Q: The target is YybR, a putative bacterial HTH-type transcriptional regulator, and the binder is a nanobody.

Target sequence: MVDKKTKEWSGCPVRFGMSQFGDKWSFLIIRDLMFKGRKYYNEFLESGEGISTNILASRLADLEENGLVTKRQDTIKRSKYVYALTEKGIALMPMMLAMIDWAEKYDDKTEVPSDFIEELRHQPEALRQKLLKSLKSD

Starting nanobody: EVQLVESGGGLVQPGGSLTLSCAASGFTFSDYNMAWYRQAPGKKRELVAYIFDDSDTRYMKSVKGRFTISRDNAKNSVYLQMNSLRAEDTAVYYCAAREVNQWDIYWGQGTLVTVSS

This is the structural model for those sequences.
């Protein structure tokens, strides 16, 4: 009790971002929601990245607490929750697209589809609008 | 389920022409980007041409001006018109489909094109 953790937030926007989503698994969950059409817990678990159930549950909870992700009971599959990006989470799209563009330039083994990267580089606004439309449809 | 069925492959002499067709089912065709890829023996699969959901097109450098990709959303079909064929165009040609928010690519079984005299 003598040495309670003090708030050391420096006002740095990069440090703030790191606190909200700045780990491997949080980034990959955001990727799956934003670009891969995933929405159910098992879809994140089966992504091929090897995430454990404990880590997945923990990171989904953190993203929800930070206001980046919501969950709701599925209206069709009532035993399952549907995860979705919030408005705050969707606002990360420009950053995520910049990361994809950067990574494709420096890693010749990326999984990004060639038509996706072509559109990102030559018609970025059209791509952004298609992604936003897809995220708004349930 | 998604199905992509290619047809139109065959043997053709250099300088000749072929039209490849791909019939698609199991998805809303107009929402998908479509592509042709090819794979020559001992080589990795390579992109030949894309056609986007809005019908904009892109081509690899070696086929630009000789190949034309097109789509017919009413027939759920994508085509590759191949003109001025060369021996290096010999390959198995694959139809491919991708939705914008899905990075997974759906593949057809392929159709063989052989350019030989």
């Amino acid at each position: 009790m003598v040495d309670k953790k003090t708030k050391e937030w420096s006002g740095c926007p990069v440090r703030f971002g790191m606190s909200q989503f700045g780990d491997k698994w949080s980034f990959l969950i955001i990727r799956d929601l934003m670009f891969k059409g995933r929405k159910y817990y098992n879809e994140f678990l089966e992504s091929g990245e090897g995430i454990s159930t404990n880590i997945l549950a923990s990171r989904l909870a953190d993203l929800e607490e930070n206001g980046l992700v919501t969950k709701r009971q599925d209206t069709i599959k009532r035993s399952k929750y549907v995860y979705a990006l919030t408005e705050k989470g969707i606002a990360l799209m420009p950053m995520m697209l910049a990361m994809i563009d950067w990574a494709e330039k420096y890693d010749d083994k990326t999984e990004v589809p060639s038509d996706f990267i072509e559109e990102l580089r030559h018609q970025p606004e059209a791509l952004r609008q298609k992604l936003l439309k897809s995220l708004k449809s349930d | 389920e998604v199905q992509l069925v290619e047809s139109g492959g065959g043997l053709v002499q250099p300088g000749g022409s072929l039209t490849l067709s791909c019939a698609a089912s199991g998805f809303t065709f107009s929402d998908y980007n479509m592509a042709w890829y090819r794979q020559a023996p001992g080589k990795k699969r390579e992109l030949v041409a894309y056609i986007f959901d809005d019908s904009d097109t892109r081509y690899m450098k070696s086929v630009k001006g000789r190949f034309t990709i097109s789509r017919d959303n009413a027939k759920n079909s994508v085509y590759l018109q191949m003109n001025s064929l060369r021996a290096e165009d010999t390959a198995v040609y694959y139809c491919a489909a991708r939705e914008v928010n899905q990075w997974d690519i759906y593949w057809g079984q392929g159709t063989l094109v052989t350019v030989s005299s």

Where does the nanobody sit?

A: On a site made of helices and loops. With each chain numbered sequentially, not by an antibody scheme, the nanobody's CDR1 and CDR2 face an acidic target helix carrying D115, E118 and E119, with Q123 and K130 nearby. CDR3 lies along target residues F35 to R38 and covers a hydrophobic patch that includes I100, V112, P113 and F116. All structures and binding outcomes here are computer predictions, not measurements.

Q: What does N33R, in CDR1, do?

A: Predicted affinity increases greatly, and this design becomes the running best. The asparagine hydrogen-bonds to target D115, whereas arginine forms salt bridges with both D115 and E119. Framework residues Y37 and L47 also come against the target. Pairing with the acidic helix probably outweighs the arginine's closeness to target K130 and the loss of binder D53's salt bridge to that lysine.

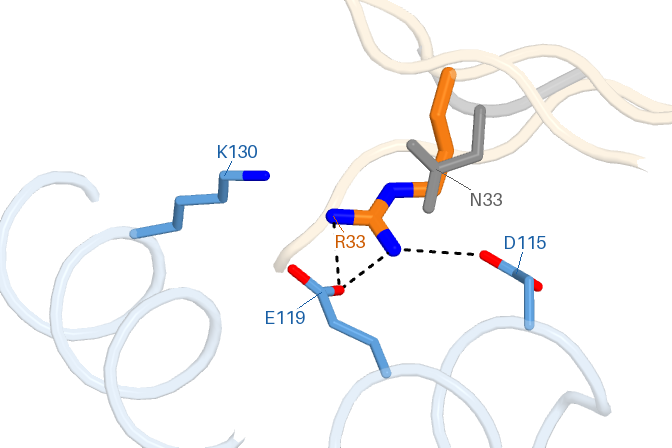
N33R beside target D115, E119 and K130, with the old side chain gray, the new one orange and target residues blue. Throughout, dashed lines are the polar contacts of just the one model drawn; the text follows the consensus of the predictions, so the two can differ.

Q: With R33 in place, what about R98W in CDR3?

A: It is predicted to be strongly deleterious. Binder R98 rests against target P113 and F116 while forming a salt bridge with D115. With tryptophan, the nanobody cannot be placed reliably, so there are no new contacts to interpret. Lost charge and added bulk are both plausible causes.

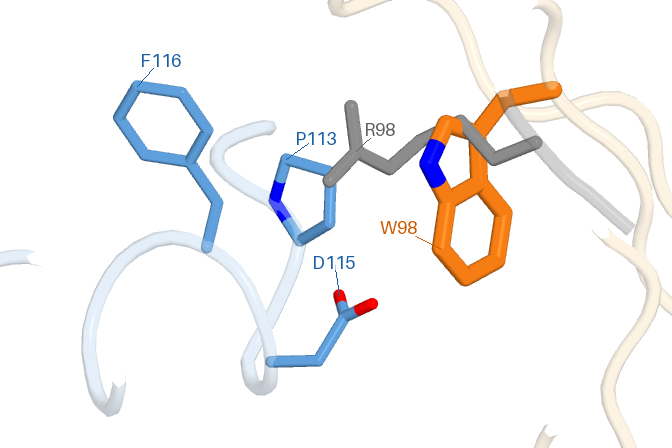
R98W with target P113, D115 and F116.

Q: And a smaller aromatic, R98Y?

A: Predicted affinity again decreases sharply, and the binding geometry is uncertain. Tyrosine can donate a hydrogen bond, but it cannot reproduce the charge pairing with target D115, which may be why neither ring serves. R98 stays.

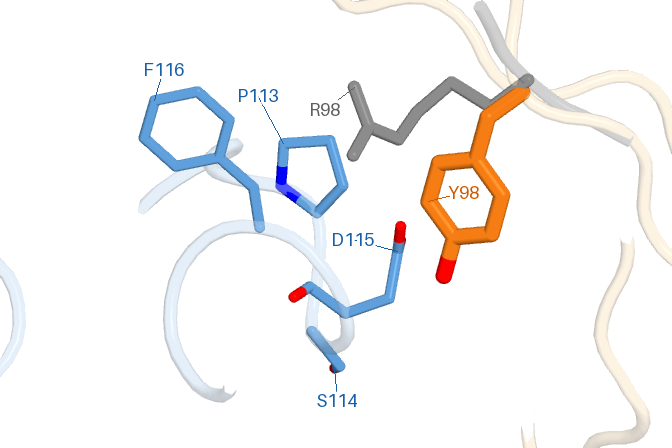
R98Y laid onto the earlier design's pose, with target P113, S114, D115 and F116.

Q: How does R33L fare together with D56N in CDR2?

A: The pair is predicted to be beneficial and becomes the running best. Binder L33 gives up the arginine's salt bridges and simply lies against target D115. Binder D56 has no stable partner, but N56 hydrogen-bonds to target E119, Q123 and K130, and framework Y37 gains hydrogen bonds to D115. Removing a positive charge near K130 and a negative one near the acidic helix could both help, though this design cannot separate them.

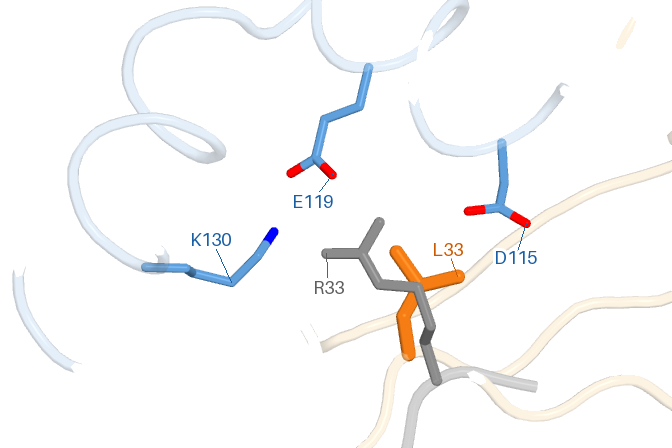
R33L with target D115, E119 and K130.

Q: From that design, what happens with L33N plus R58Y in CDR2?

A: There is a large decrease in predicted affinity. Binder N33 hydrogen-bonds to target D115 in place of leucine's packing, and binder Y37 loses its bonds to that aspartate. Y58 still touches target E118, but lacks arginine's salt bridge to it and its contacts with H122. From this pair alone, either substitution could be responsible.

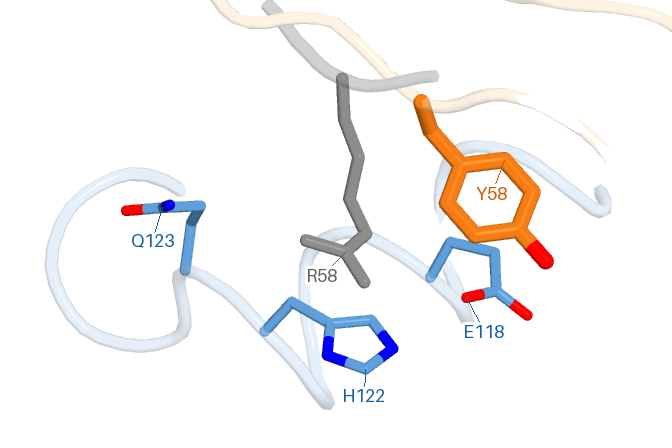
R58Y with target E118, H122 and Q123.

Q: What about D54P, also in CDR2?

A: It is predicted to be neutral and is not carried forward. Neither residue makes a lasting contact with the target, although binder Q102 picks up a hydrogen bond to target R38. The loop appears to tolerate proline's rigid backbone here.

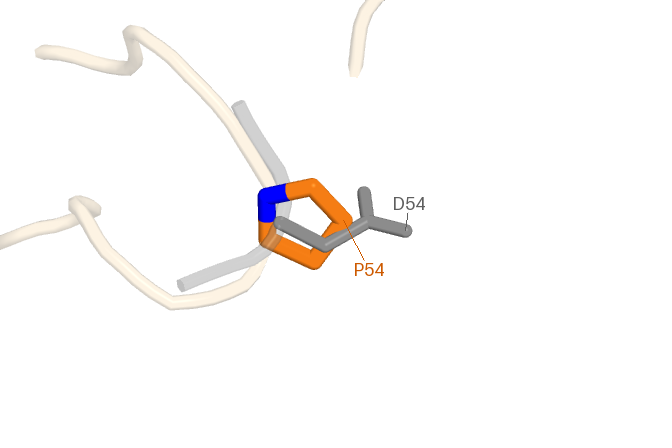
D54P, with no target residue close enough to draw.

Q: Suppose T57S in CDR2 is combined with N101I in CDR3?

A: Predicted affinity decreases. Binder position 57 only grazes target Q123 either way. N101 hydrogen-bonds to target S134 and pairs its backbone with K36 and G37. Isoleucine adds packing against M34 and L135, but of those bonds retains only the one to G37. Binder N56 also loses its bonds to target Q123 and K130. The added hydrophobic contact may not repay the polar losses, though neither substitution is isolated.

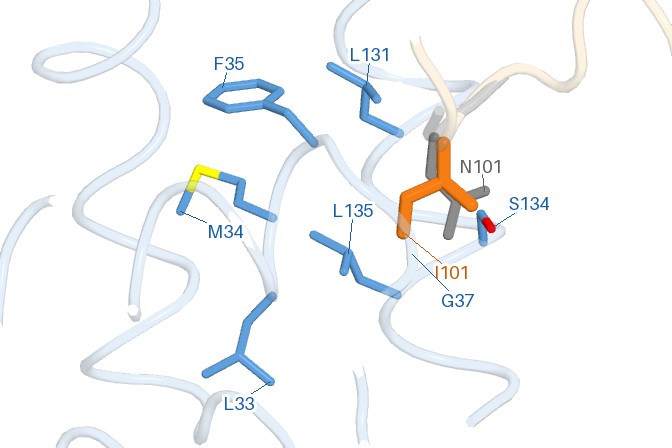
N101I with target residues including M34, G37, S134 and L135.

Q: What comes of two leucines in CDR2, Y50L and T57L?

A: The design is predicted to be strongly deleterious, and no dependable complex emerges. Binder Y50 spreads across target D115, E118 and E119 and hydrogen-bonds to Q123, while T57 is peripheral. Losing the tyrosine's ring and hydroxyl is the likelier cause, but T57L may contribute.

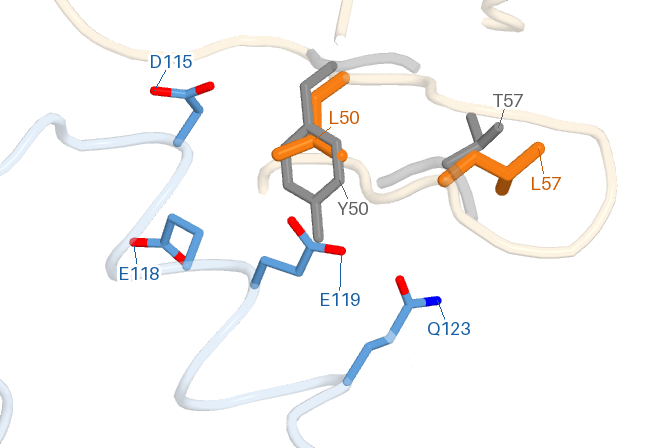
Y50L and T57L with target D115, E118, E119 and Q123.

Q: And F52E, in the same loop?

A: This one is predicted to be deleterious. Binder F52 leans on target K130. Glutamate keeps that contact and adds a salt bridge, but it also brings negative charge close to target E119, and binder Y50 loses contacts with E119 and Q123. Repulsion from the acidic helix seems to cost more than the lysine offers.

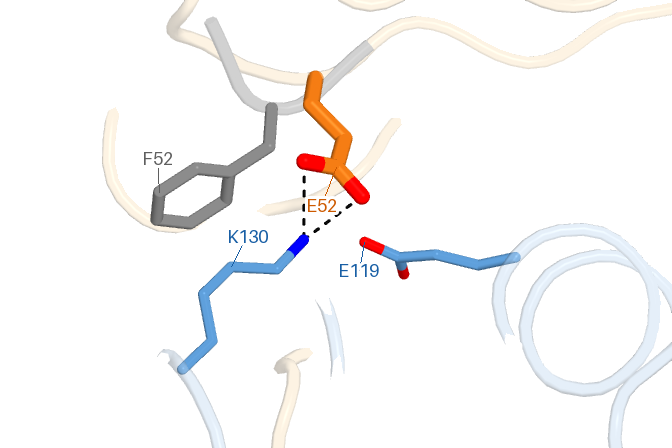
F52E with target E119 and K130.

Q: What does N101D do by itself in CDR3?

A: Predicted affinity decreases greatly. The local contacts do not explain it, since aspartate keeps the same bonds to target K36, G37 and S134. Elsewhere, binder N56 loses its bonds to target Q123 and K130, and binder V100 comes off target L131. One possibility is that this part of the site accommodates a negative charge poorly.

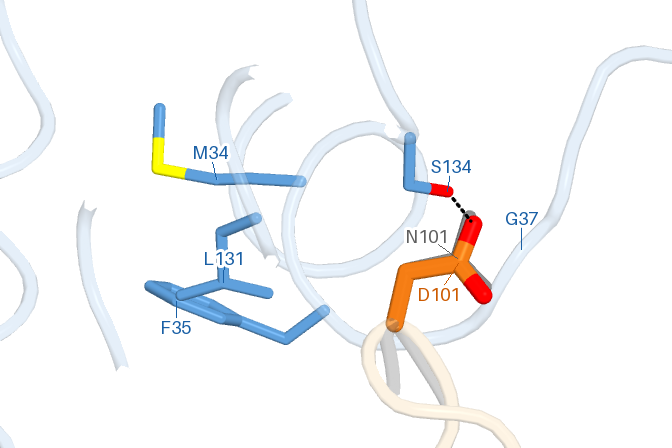
N101D with target M34, F35, G37, L131 and S134.

Q: How about N56L in CDR2 with Q102M in CDR3?

A: Together they are predicted to be highly deleterious. Leucine still touches target E119, Q123 and K130, but its side chain cannot hydrogen-bond to them. Methionine stays against target K36 and G37, while the backbone bond to F35 disappears. Covering polar groups without giving them partners is often costly, which may apply at position 56, though the two effects are entangled.

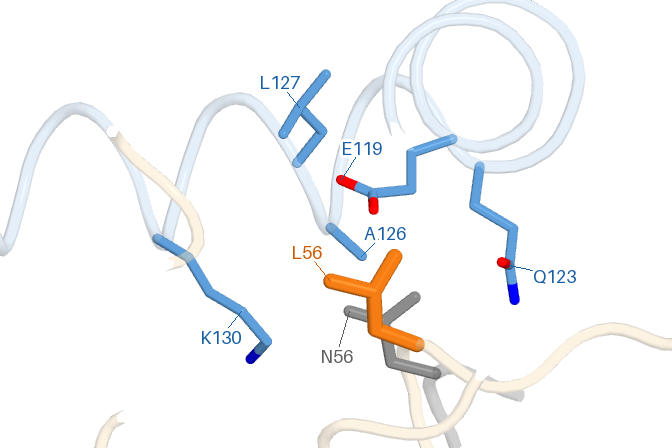
N56L with target E119, Q123, A126, L127 and K130.

Q: What is the effect of S55A in CDR2?

A: Predicted affinity is essentially unchanged, so serine stays. Its backbone bond to target Q123 is absent with alanine, as are binder Y37's bonds to target D115. Meanwhile binder Y50 gains a hydrogen bond to target E119, and binder D54 a salt bridge to target K130. These shifts may roughly cancel.

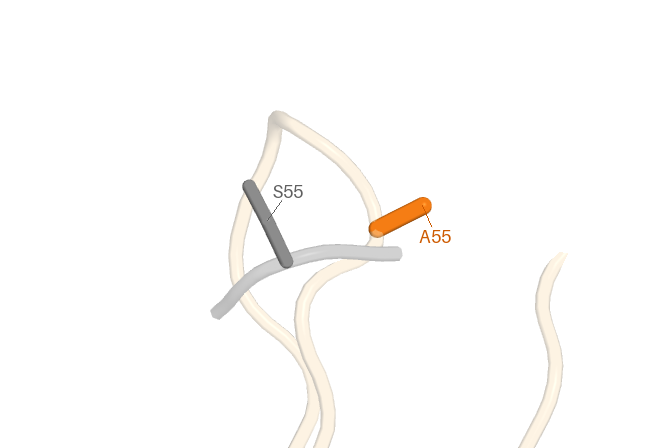
S55A with the old binder laid onto the new pose and no target residue near enough to draw.

Q: What about R98W now that the running best carries L33 and N56?

A: It is still predicted to be strongly deleterious. Once more the nanobody has no trustworthy placement without the arginine that spans target P113, D115 and F116. The same result in both backgrounds suggests that the need for R98 does not hinge on those other substitutions.

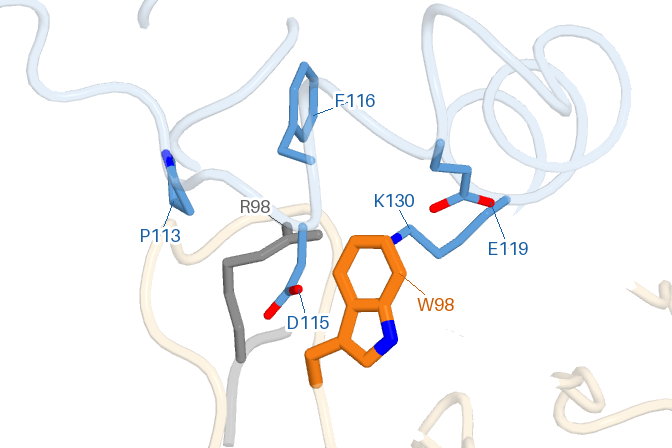
R98W with target P113, D115, F116, E119 and K130.

Q: And two aspartates in CDR2, S55D and N56D?

A: The combination is predicted to be neutral and is not kept. Binder position 55 loses its backbone bond to target Q123, and D56 exchanges the asparagine's hydrogen bonds for a salt bridge with target K130, which binder D54 also reaches. Charge pairing may compensate for the lost bonds. This hints that L33 matters in the earlier gain from R33L and D56N, although S55D clouds the comparison.

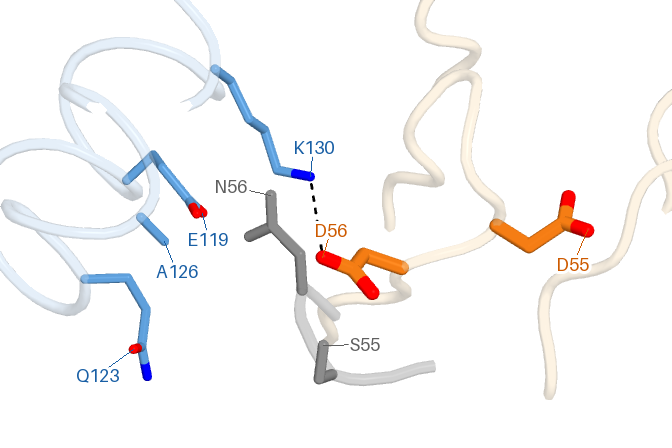
S55D and N56D with target E119, Q123, A126 and K130.

Q: In CDR3, how do N101R and Q102T fare?

A: Predicted affinity stays about level, and the running best stands. Arginine gives up the backbone pairing with target K36 and G37, but hydrogen-bonds to the backbone of target L33, M34 and S134 and forms a salt bridge with D138. Threonine only brushes the target stretch from F35 to G37 that glutamine engages, and binder D104 loses its salt bridge to target R38. The arginine's longer reach plausibly offsets those losses.

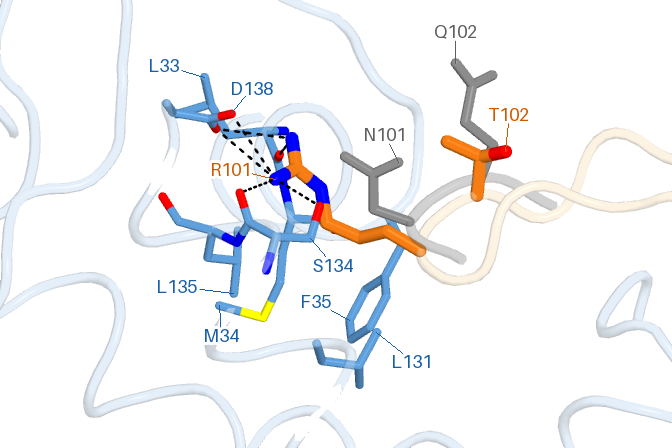
N101R and Q102T with target residues including L33, M34, F35, S134 and D138.

Q: What does R58Q do in CDR2?

A: It is predicted to be neutral, and R58 remains. Glutamine still touches target H122, but loses the hydrogen bond to it and the salt bridge with E118. Binder T57 gains a backbone bond to target Q123. The salt bridge appears dispensable, perhaps because water competes well for such charges.

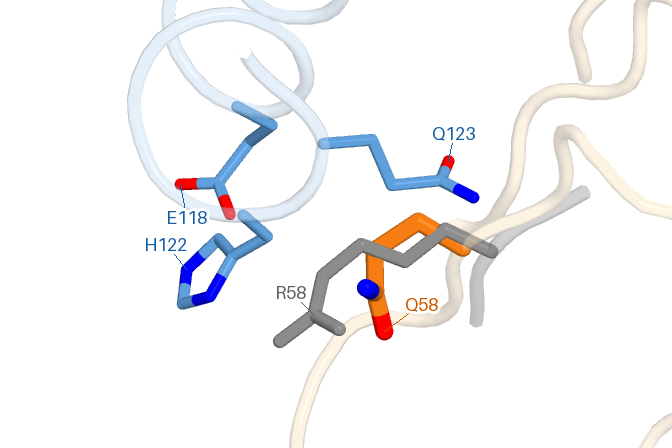
R58Q with target E118, H122 and Q123.

Q: What about T57P in CDR2 with W103F in CDR3?

A: Predicted affinity decreases. Phenylalanine still covers target F35, I100, V112, P113 and F116 and adds a backbone bond to F35, but it lacks tryptophan's contacts with K36 and E111. Proline loses threonine's faint touch on target Q123, and binder Y50 and S55 lose their bonds to that residue. The smaller ring, a shifted CDR2 or both could account for the result.

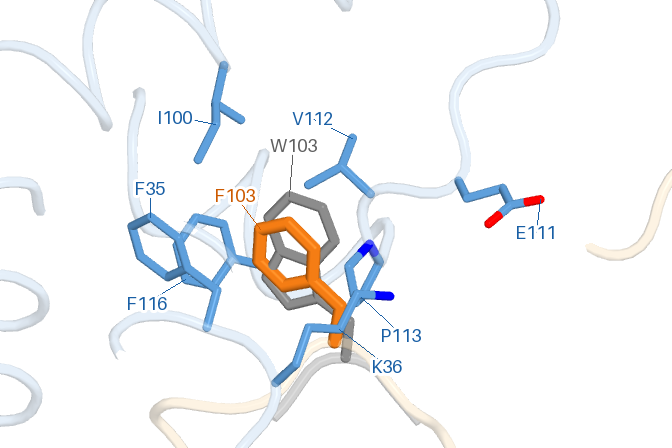
W103F with target F35, K36, I100, E111, V112, P113 and F116.

Q: And R58Y alone?

A: On its own it is predicted to be neutral, so it is not adopted. Tyrosine lies against target E118 and H122 without arginine's salt bridge or hydrogen bond. The large predicted loss from L33N with R58Y therefore points to L33N, either alone or through the combination.

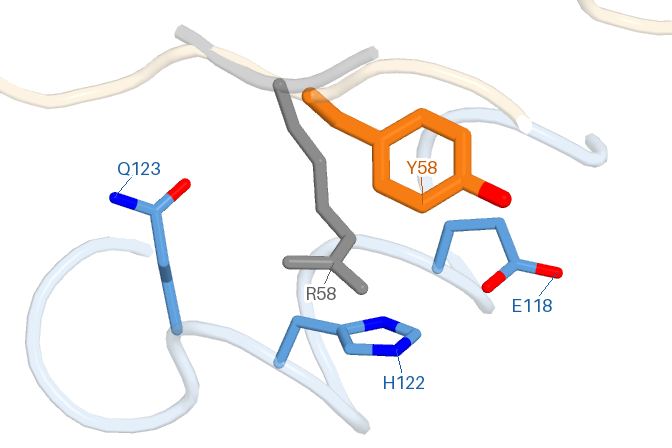
R58Y with target E118, H122 and Q123.

Q: Which design is best overall?

A: The one carrying N33L and D56N relative to the start, reached by way of N33R. Its predicted affinity is far higher than the starting nanobody's, though confidence in the modelled interface is only moderate.

Final nanobody: EVQLVESGGGLVQPGGSLTLSCAASGFTFSDYLMAWYRQAPGKKRELVAYIFDDSNTRYMKSVKGRFTISRDNAKNSVYLQMNSLRAEDTAVYYCAAREVNQWDIYWGQGTLVTVSS

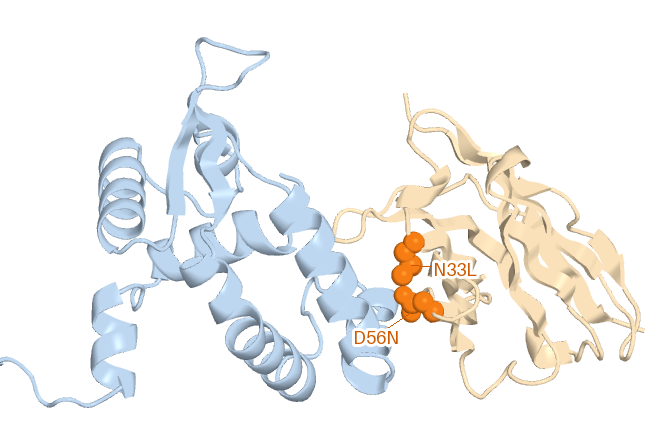
The whole final complex, with the target pale blue, the binder pale orange and side chains that differ from the start as orange spheres.

Q: So what does this target want from a binder?

A: In CDR3, the predictions favor arginine at 98, which combines packing on target P113 and F116 with a salt bridge to D115. They also support tryptophan at 103 over the hydrophobic patch, though that evidence comes from a paired substitution. Asparagine suits binder position 101 beside target S134, and arginine is tolerated there alongside Q102T.

Along the acidic helix, they favor leucine at binder position 33 paired with a polar residue at 56 that can engage target K130, while arginine at 33 also does far better than asparagine. The aromatic binder residues Y50 and F52 appear worth keeping, whereas positions 54, 55 and 58 accept the changes tried.

The predictions disfavor aromatic rings at binder position 98, negative charge at 52 or 101 and, less certainly, leucine at 50 or 56 and isoleucine at 101. Because target E119 and K130 lie close together, a charge that pairs with one may be repelled by the other, so a new salt bridge alone does not ensure higher predicted affinity.